# Nanobody variants against a clostridial Fe-S metabolism associated domain

The target is the Fe-S metabolism associated domain-containing protein from Clostridia.

Target sequence: MDEKYQTDICRAEKKYIDSLFRLQDPGSQCEYLLMLGMEKPPLDSLRADRYRIGGCRTAIWLRAEDRDGMVHFYSDSDSLLVRGVLSILEELYQARTPEIIKSHPMRFLNYISDDVIYPEIKENGLSKCYQILARM

Starting nanobody, numbered sequentially along the chain like the target: QVQLQESGGGLVQPGGSLRLSCAASGFTDKRTIWSWVRQAPGEGREWVSSITVLYMETFYAKSVKGRFTIARDNVKNTLYLLMDSLKSDDTAVYYCAKKVLREGVRDISWGQGTQVTVSS

Structure prediction before any mutation:
């Protein structure tokens, strides 16, 4: 196991957890995630049924590839707010082994108000994205 | 300097409806979030609803979801809040707010507020 990658994931996630914890009110959390989403351009070629995460009303698309034992993936959503969350996933899990991804489940979702990201989106959309990446 | 003016408040019976308007003067950056925030007597400000300019994505507090609708008219540079199934707990001064979502920008433009009173 590469200690550098474990440290980098923990440090990167802590930054987001600390920011979300400071922004406890739902309105401020929305603004933060929207700002992150505005920095993630949409990827129209990803918006096809074969990449859509099933079981979630909000459209979330994910395409993951194995490149020499590392996960490389692309993600998109028709929700600017969810694209903000996807940008965090990309920072945490891009170019990592599935073993490292599996040992570092998403903790930051617990710090986002259910008024901002609904539980259905967390469980049926975002958690499914994580499971796909972790099982590669 | 952006100026915001709310209107459309008033007295209404429980179960009734109102439409609030917020007219904005000046430029509206496409990275703007427009919000409605309310303040009941003796309480702090409570976020109600927001809409983004770029994609017109809407967000609602749990207390108003399904009853209130936020909307924006680009041509008139006006924000609306359609309030249905009003309850006494909705009594408050309603404020319009605008914020540009850019790193390092923290300024919020506020209107003067419009009173909504829900009483039999």
């Amino acid at each position: 196991m590469d200690e550098k990658y474990q440290t980098d994931i923990c440090r990167a996630e802590k930054k987001y957890i600390d920011s979300l914890f400071r922004l406890q009110d739902p309105g401020s959390q929305c603004e933060y995630l929207l700002m992150l989403g505005m920095e993630k351009p949409p990827l129209d070629s990803l918006r096809a049924d074969r990449y859509r995460i099933g079981g979630c009303r909000t459209a979330i698309w994910l395409r993951a590839e194995d490149r020499d034992g590392m996960v490389h993936f692309y993600s998109d959503s028709d929700s600017l707010l969810v694209r903000g969350v996807l940008s965090i996933l990309e920072e945490l899990y891009q170019a990592r082994t599935p073993e490292i991804i599996k040992s570092h489940p998403m903790r930051f979702l617990n710090y986002i108000s259910d008024d901002v990201i609904y539980p259905e989106i967390k469980e049926n959309g975002l958690s499914k994205c994580y499971q796909i990446l972790a099982r590669m | 300097q952006v100026q915001l003016q709310e209107s459309g408040g008033g007295l209404v019976q429980p179960g009734g409806s109102l439409r609030l308007s917020c007219a904005a003067s000046g430029f509206t950056d496409k990275r703007t979030i427009w919000s409605w925030v309310r303040q009941a007597p003796g309480e702090g400000r409570e976020w109600v609803s927001s809409i983004t300019v770029l994609y017109m994505e809407t967000f609602y507090a749990k207390s108003v979801k399904g009853r209130f609708t936020i909307a924006r008219d680009n041509v008139k540079n006006t924000l609306y809040l359609l309030m249905d199934s009003l309850k006494s707990d909705d009594t408050a001064v309603y404020y319009c707010a605008k914020k540009v979502l850019r790193e390092g920008v923290r300024d919020i433009s506020w209107g003067q507020g419009t009173q909504v009173t829900v009483s039999s």

All structures and binding outcomes described here are computed predictions, not measurements.

## CDR2 and the target surface around L34

The T52K replacement is predicted to reduce affinity for the target. In the starting nanobody, T52 of CDR2 rests against target L34, whereas the lysine variant has no reliably modelled bound position. A long, charged side chain is probably a poor match for this nonpolar spot. The starting design remains the parent sequence, on which the next variant is built.

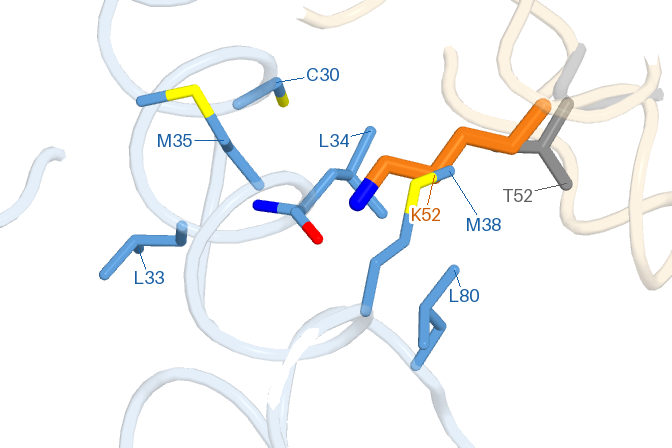
T52K overlaid on the parent's pose near target L34, M38 and L80, with the old side chain in gray, the new one in orange and target residues in blue. In every panel, a dashed line is a polar contact in that particular model; the text goes by what most predictions agree on, which may be fewer bonds.

With F59D, also in CDR2, the binder is expected to bind the target less readily. The F59 ring lies against target C30, L34 and L81, and with aspartate the placement of the binder becomes uncertain. The likely cost is twofold: a hydrophobic patch loses its cover, and a carboxylate is hard to bury there. F59 stays.

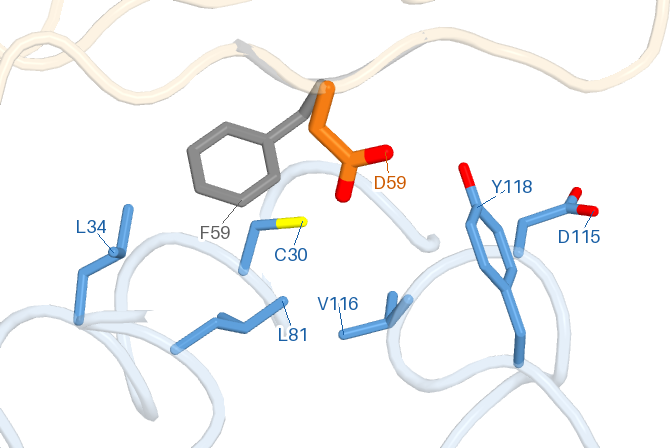
F59D overlaid on the parent's pose, with target C30, L34 and L81 among the residues drawn.

## CDR3, CDR1 and the target helix from E31 to E39

In the R106F variant, interaction with the target is predicted to be favoured. R106 in CDR3 has no lasting contact, while phenylalanine settles against target M35. Elsewhere, binder R31 gains a hydrogen bond to the backbone of target M38, binder I33 picks up target L34 and M38, and binder L101 loses target L34. Aromatic rings pair well with methionine, so the gain plausibly comes from wider nonpolar coverage of the helix. R106F joins the parent sequence.

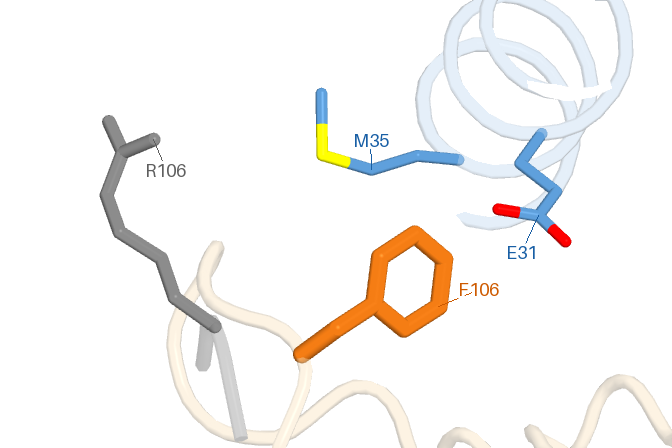
R106F beside target E31 and M35, with the previous binder overlaid on the new pose.

Here is what S35R does to this binder: it lowers predicted affinity. In the parent sequence, S35 of CDR1 hydrogen-bonds to target E31. Arginine lies against the same glutamate and forms a salt bridge, and binder S50 gains a hydrogen bond to it too. These contacts look helpful and do not explain the result, though a bulky cation may be hard to accommodate where binder K99 already pairs with the charge. Serine is kept.

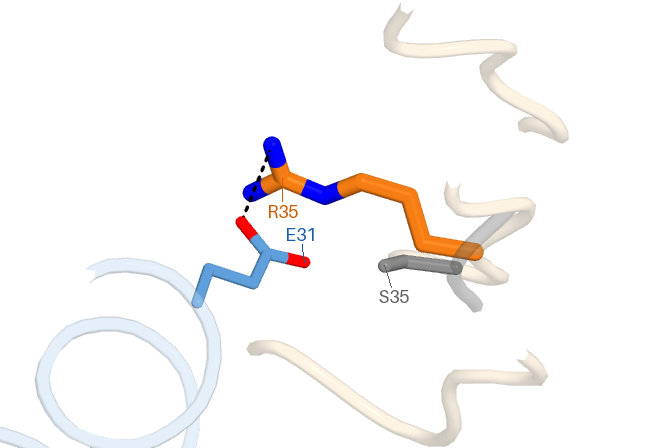
S35R next to target E31.

The L101N replacement in CDR3 reduces modelled affinity for the target. Leucine spans target M35, M38 and E39. Asparagine still meets M35 and makes a hydrogen bond to E39, but no longer reaches M38. The new polar bond apparently does not repay the lost nonpolar contact, and the parent sequence is unchanged.

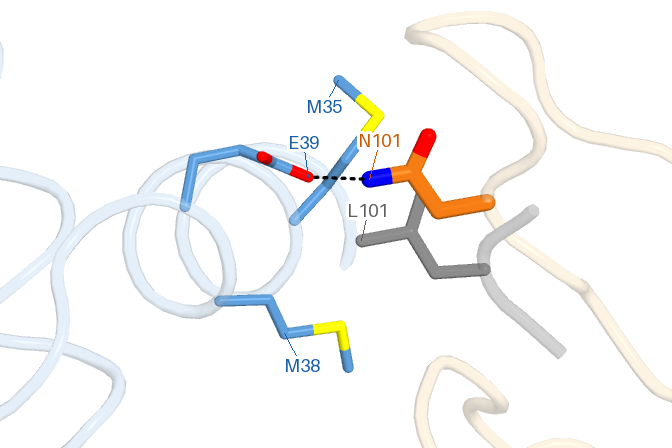
L101N with target M35, M38 and E39.

Carrying L101I instead, the binder is expected to bind less readily than the parent sequence. Isoleucine keeps target M35 and M38 but gives up E39, and binder R31 loses its hydrogen bond to the target M38 backbone. Together with L101N, this suggests that shape matters as well as hydrophobicity, since neither replacement covers the whole stretch that leucine does. L101 stays.

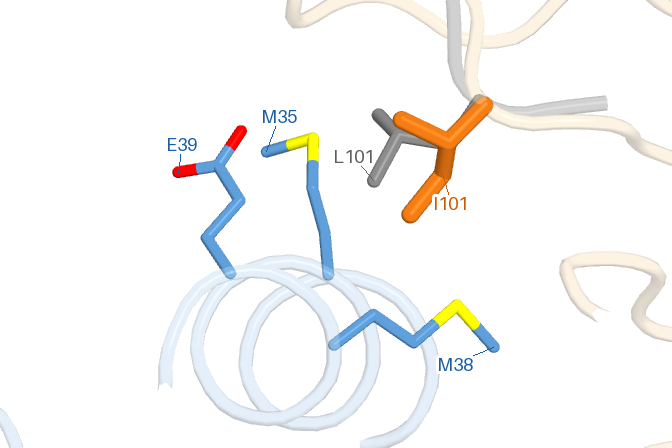
L101I with target M35, M38 and E39.

In the K99Y variant, interaction with the target is predicted to be strongly disfavoured. K99 of CDR3 lies along target E31 and forms a salt bridge with it. With tyrosine, no dependable complex emerges. A bulky, neutral ring cannot supply the charge pairing, which is a likely reason for the drop. The variant is set aside.

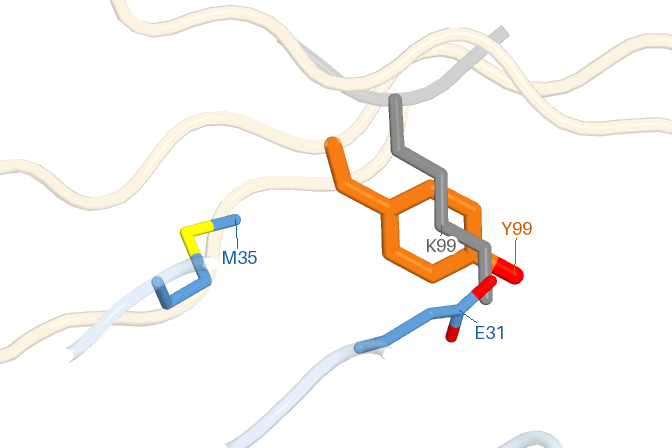
K99Y near target E31 and M35.

As for K99N, it sharply lowers predicted affinity, and the bound arrangement is again unresolved. Asparagine is small and polar, so excess bulk cannot account for both results at this position. Both replacements remove the positive charge facing target E31, which points to that salt bridge as an anchor. The parent sequence keeps K99.

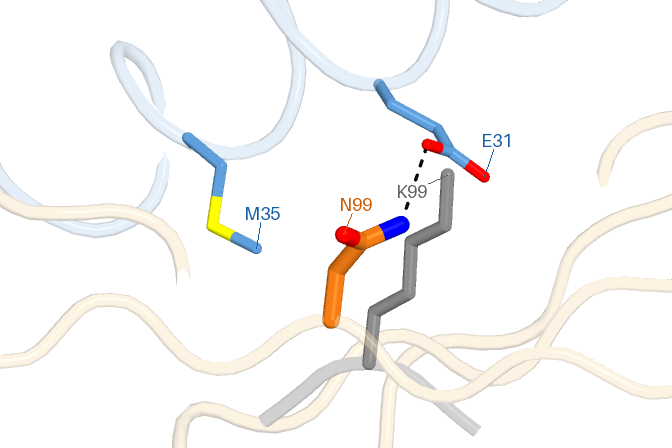
K99N near target E31 and M35.

## CDR2 and the base of CDR3

The T52N replacement is predicted to reduce affinity greatly. In the current parent sequence, T52 touches both L34 and L80 of the target. Asparagine only grazes target M35 and M38, and the whole binder shifts. Binder I33 now meets target M35, binder L101 meets target Y32, and binder S50 hydrogen-bonds to target E31. In exchange, binder R31 loses its bond to the target M38 backbone, while binder W47 and E57 lose their close fit with target P26 and S79, respectively.

Lysine and asparagine both lack threonine's compact, methyl-bearing branch, which may be what seats this position between the target leucines. T52 stays.

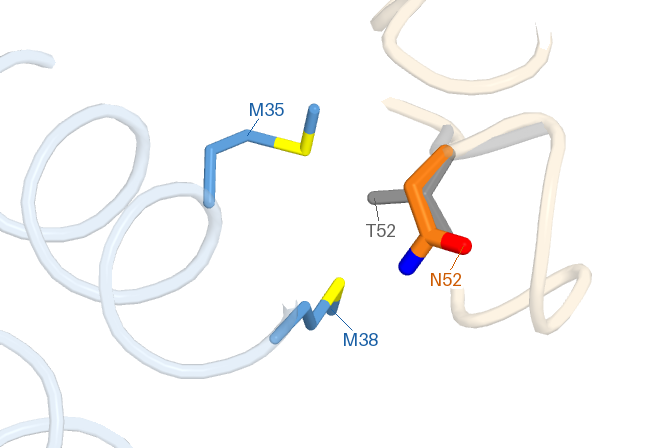
T52N near target M35 and M38, with the parent overlaid on the new pose.

With S50Y in CDR2, the binder is expected to bind far less readily. Serine makes only glancing contact with target E31, yet the tyrosine variant cannot be placed on the target with any certainty. So little contact is at stake that crowding is the likelier cause: there may be no room here for an aromatic ring. Serine is retained.

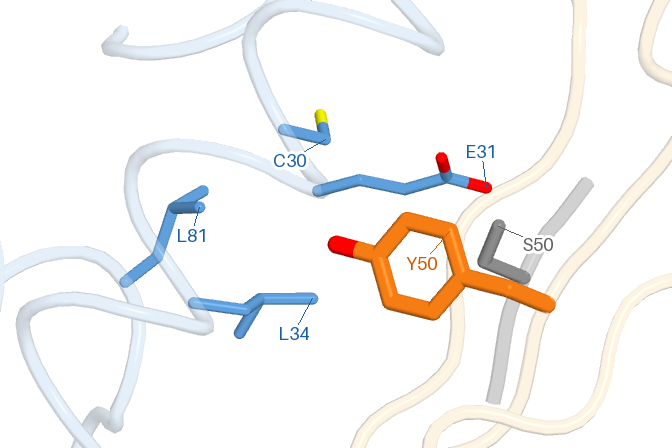
S50Y with target C30, E31, L34 and L81.

In the L54H variant, modelled interaction with the target is heavily disfavoured. L54 of CDR2 leans on target L80, whereas histidine holds no stable contact. The hydrogen bond from binder R31 to the target M38 backbone also disappears. The more polar imidazole seems a poor substitute in a leucine-to-leucine contact, and L54 remains.

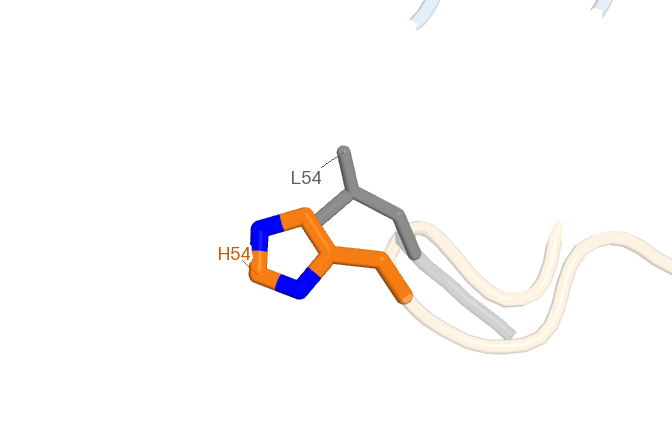
L54H with the parent overlaid on the new pose and no target residue near enough to draw.

Here is what I108T does to this binder: it raises predicted affinity. Neither isoleucine nor threonine at this CDR3 position touches the target consistently, so contacts do not explain the gain. An indirect effect on the loop's conformation is possible. I108T is carried forward with R106F in the parent sequence.

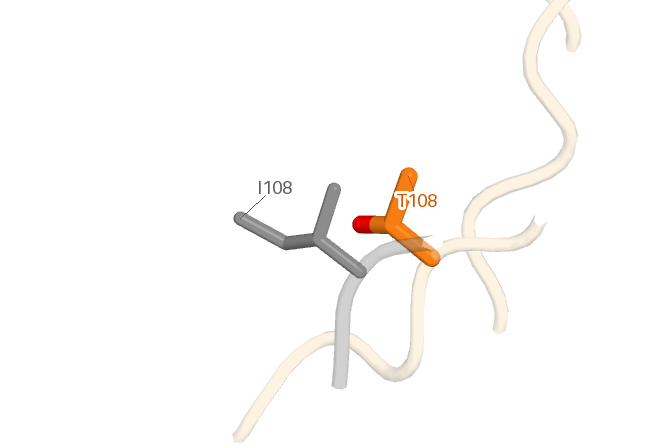
I108T, with no target residue near enough to draw.

## Polar contacts of CDR2 and CDR1

The E57H replacement greatly reduces computed affinity for the target. E57 of CDR2 sits against target S79 and hydrogen-bonds both to that residue and to the backbone of target L80. With histidine, the model finds no convincing binding mode. A carboxylate is well suited to accepting bonds from a serine hydroxyl and a backbone amide where a loop runs into a helix, and histidine probably cannot reproduce that arrangement. E57 stays.

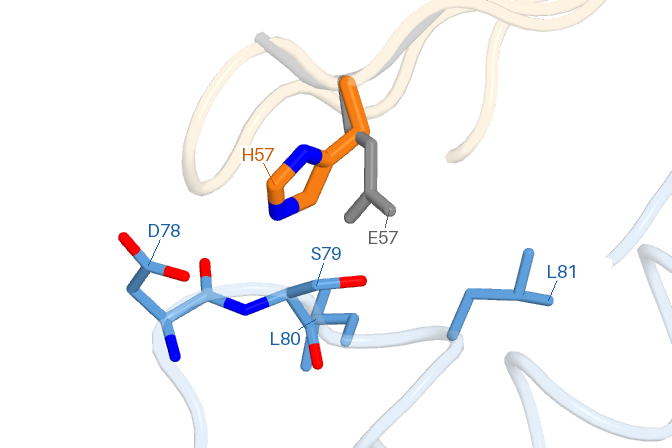
E57H overlaid on the parent's pose beside target D78, S79, L80 and L81.

With Y55R in CDR2, the binder is expected to bind much less readily. Tyrosine hydrogen-bonds to target R47 and R83 and rests against target D78 and L80. Arginine loses these contacts and brings its positive charge close to target R83, making repulsion a likely cause. Binder T52 also parts from target L34, binder L101 parts from target E39, and binder E57 loses its hydrogen bond to target S79. A bond gained between binder S35 and target E31 evidently does not compensate, and the variant is dropped.

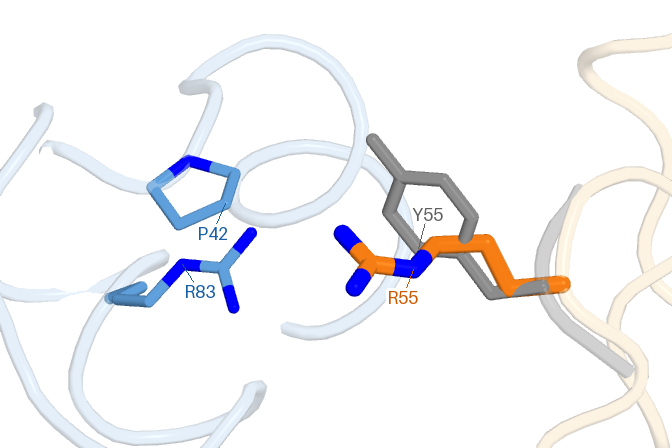
Y55R with target P42 and R83, with the parent overlaid on the new pose.

In the R31G variant, interaction with the target is predicted to be strongly disfavoured. R31 of CDR1 forms a salt bridge with target E39 and a hydrogen bond to the target M38 backbone, while glycine merely brushes target M35 and M38. Elsewhere, binder S35 gains a bond to target E31, and binder E57 trades its hydrogen bond to target S79 for closer contact with target L80. Loss of arginine's polar contacts probably drives the decline, and glycine may also loosen the loop. R31 is kept.

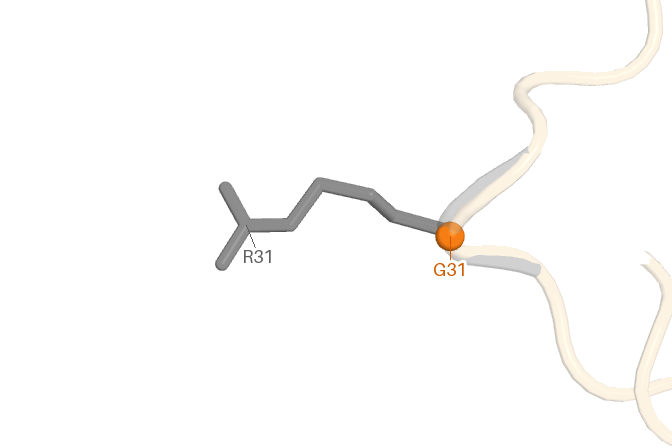
R31G with the parent overlaid on the new pose and no target residue near enough to draw.

As for Y55N, it sharply raises predicted affinity. Asparagine gives up tyrosine's hydrogen bonds to target R47 and R83 but stays against target L80. Where tyrosine rests on target D78, asparagine hydrogen-bonds to its backbone. A short, neutral amide may let CDR2 fit this loop more comfortably, without the charge conflict seen with arginine. Y55N joins the parent sequence.

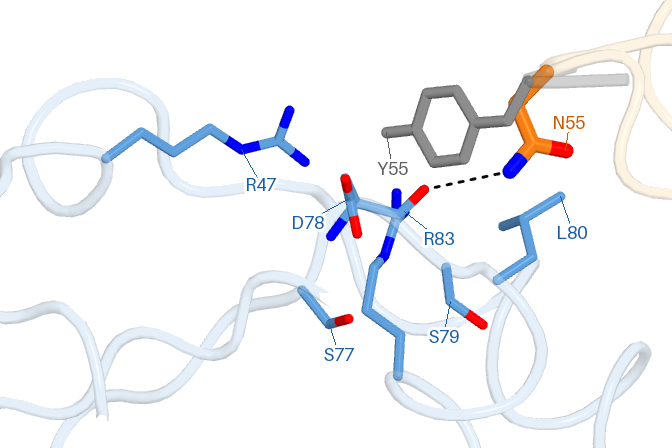
Y55N with target R47, D78, L80 and R83 among the residues drawn.

## The whole interface

The best design overall combines Y55N, R106F and I108T, and its predicted binding is far better than that of the starting nanobody.

Final sequence: QVQLQESGGGLVQPGGSLRLSCAASGFTDKRTIWSWVRQAPGEGREWVSSITVLNMETFYAKSVKGRFTIARDNVKNTLYLLMDSLKSDDTAVYYCAKKVLREGVFDTSWGQGTQVTVSS

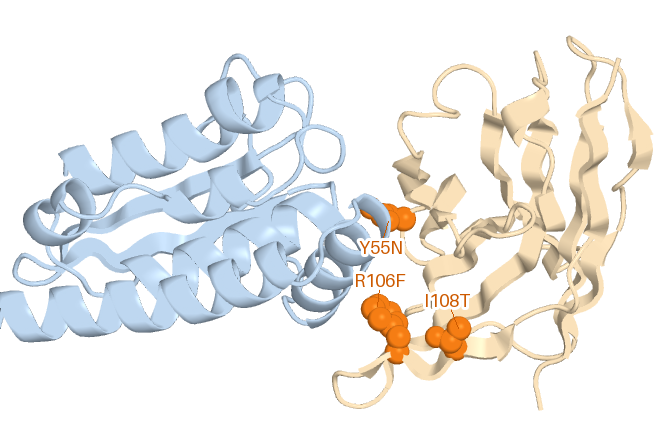
The final complex, with the target in pale blue, the binder in pale orange and the side chains that differ from the start as orange spheres.

Along the target helix, the predictions favour nonpolar coverage of L34, M35 and M38, supplied by binder I33, leucine specifically at 101 and an aromatic ring at 106. They also favour positive side chains beside that patch, with binder K99 pairing with target E31 and binder R31 reaching the target M38 backbone.

Around target L34, L80 and L81, they favour a compact T52 and hydrophobic L54 and F59 in the binder. The adjoining target stretch from D78 to L80 offers hydrogen bonds, best met here by a short, neutral N55 and the carboxylate of E57. The binder framework extends the interface, with W47 on target P26 and G27, K62 on target D115 and K65 bonded to target Y118. Threonine is preferred to isoleucine at binder position 108, for no evident contact reason.

The predictions disfavour charged residues at binder positions 52 and 59, bulky replacements for S35 and S50, and a positive charge near target R83. Removing the polar contacts of binder R31, E57 or K99 is also best avoided, as is trading a well-fitted nonpolar contact for a more polar side chain at 52, 54 or 101.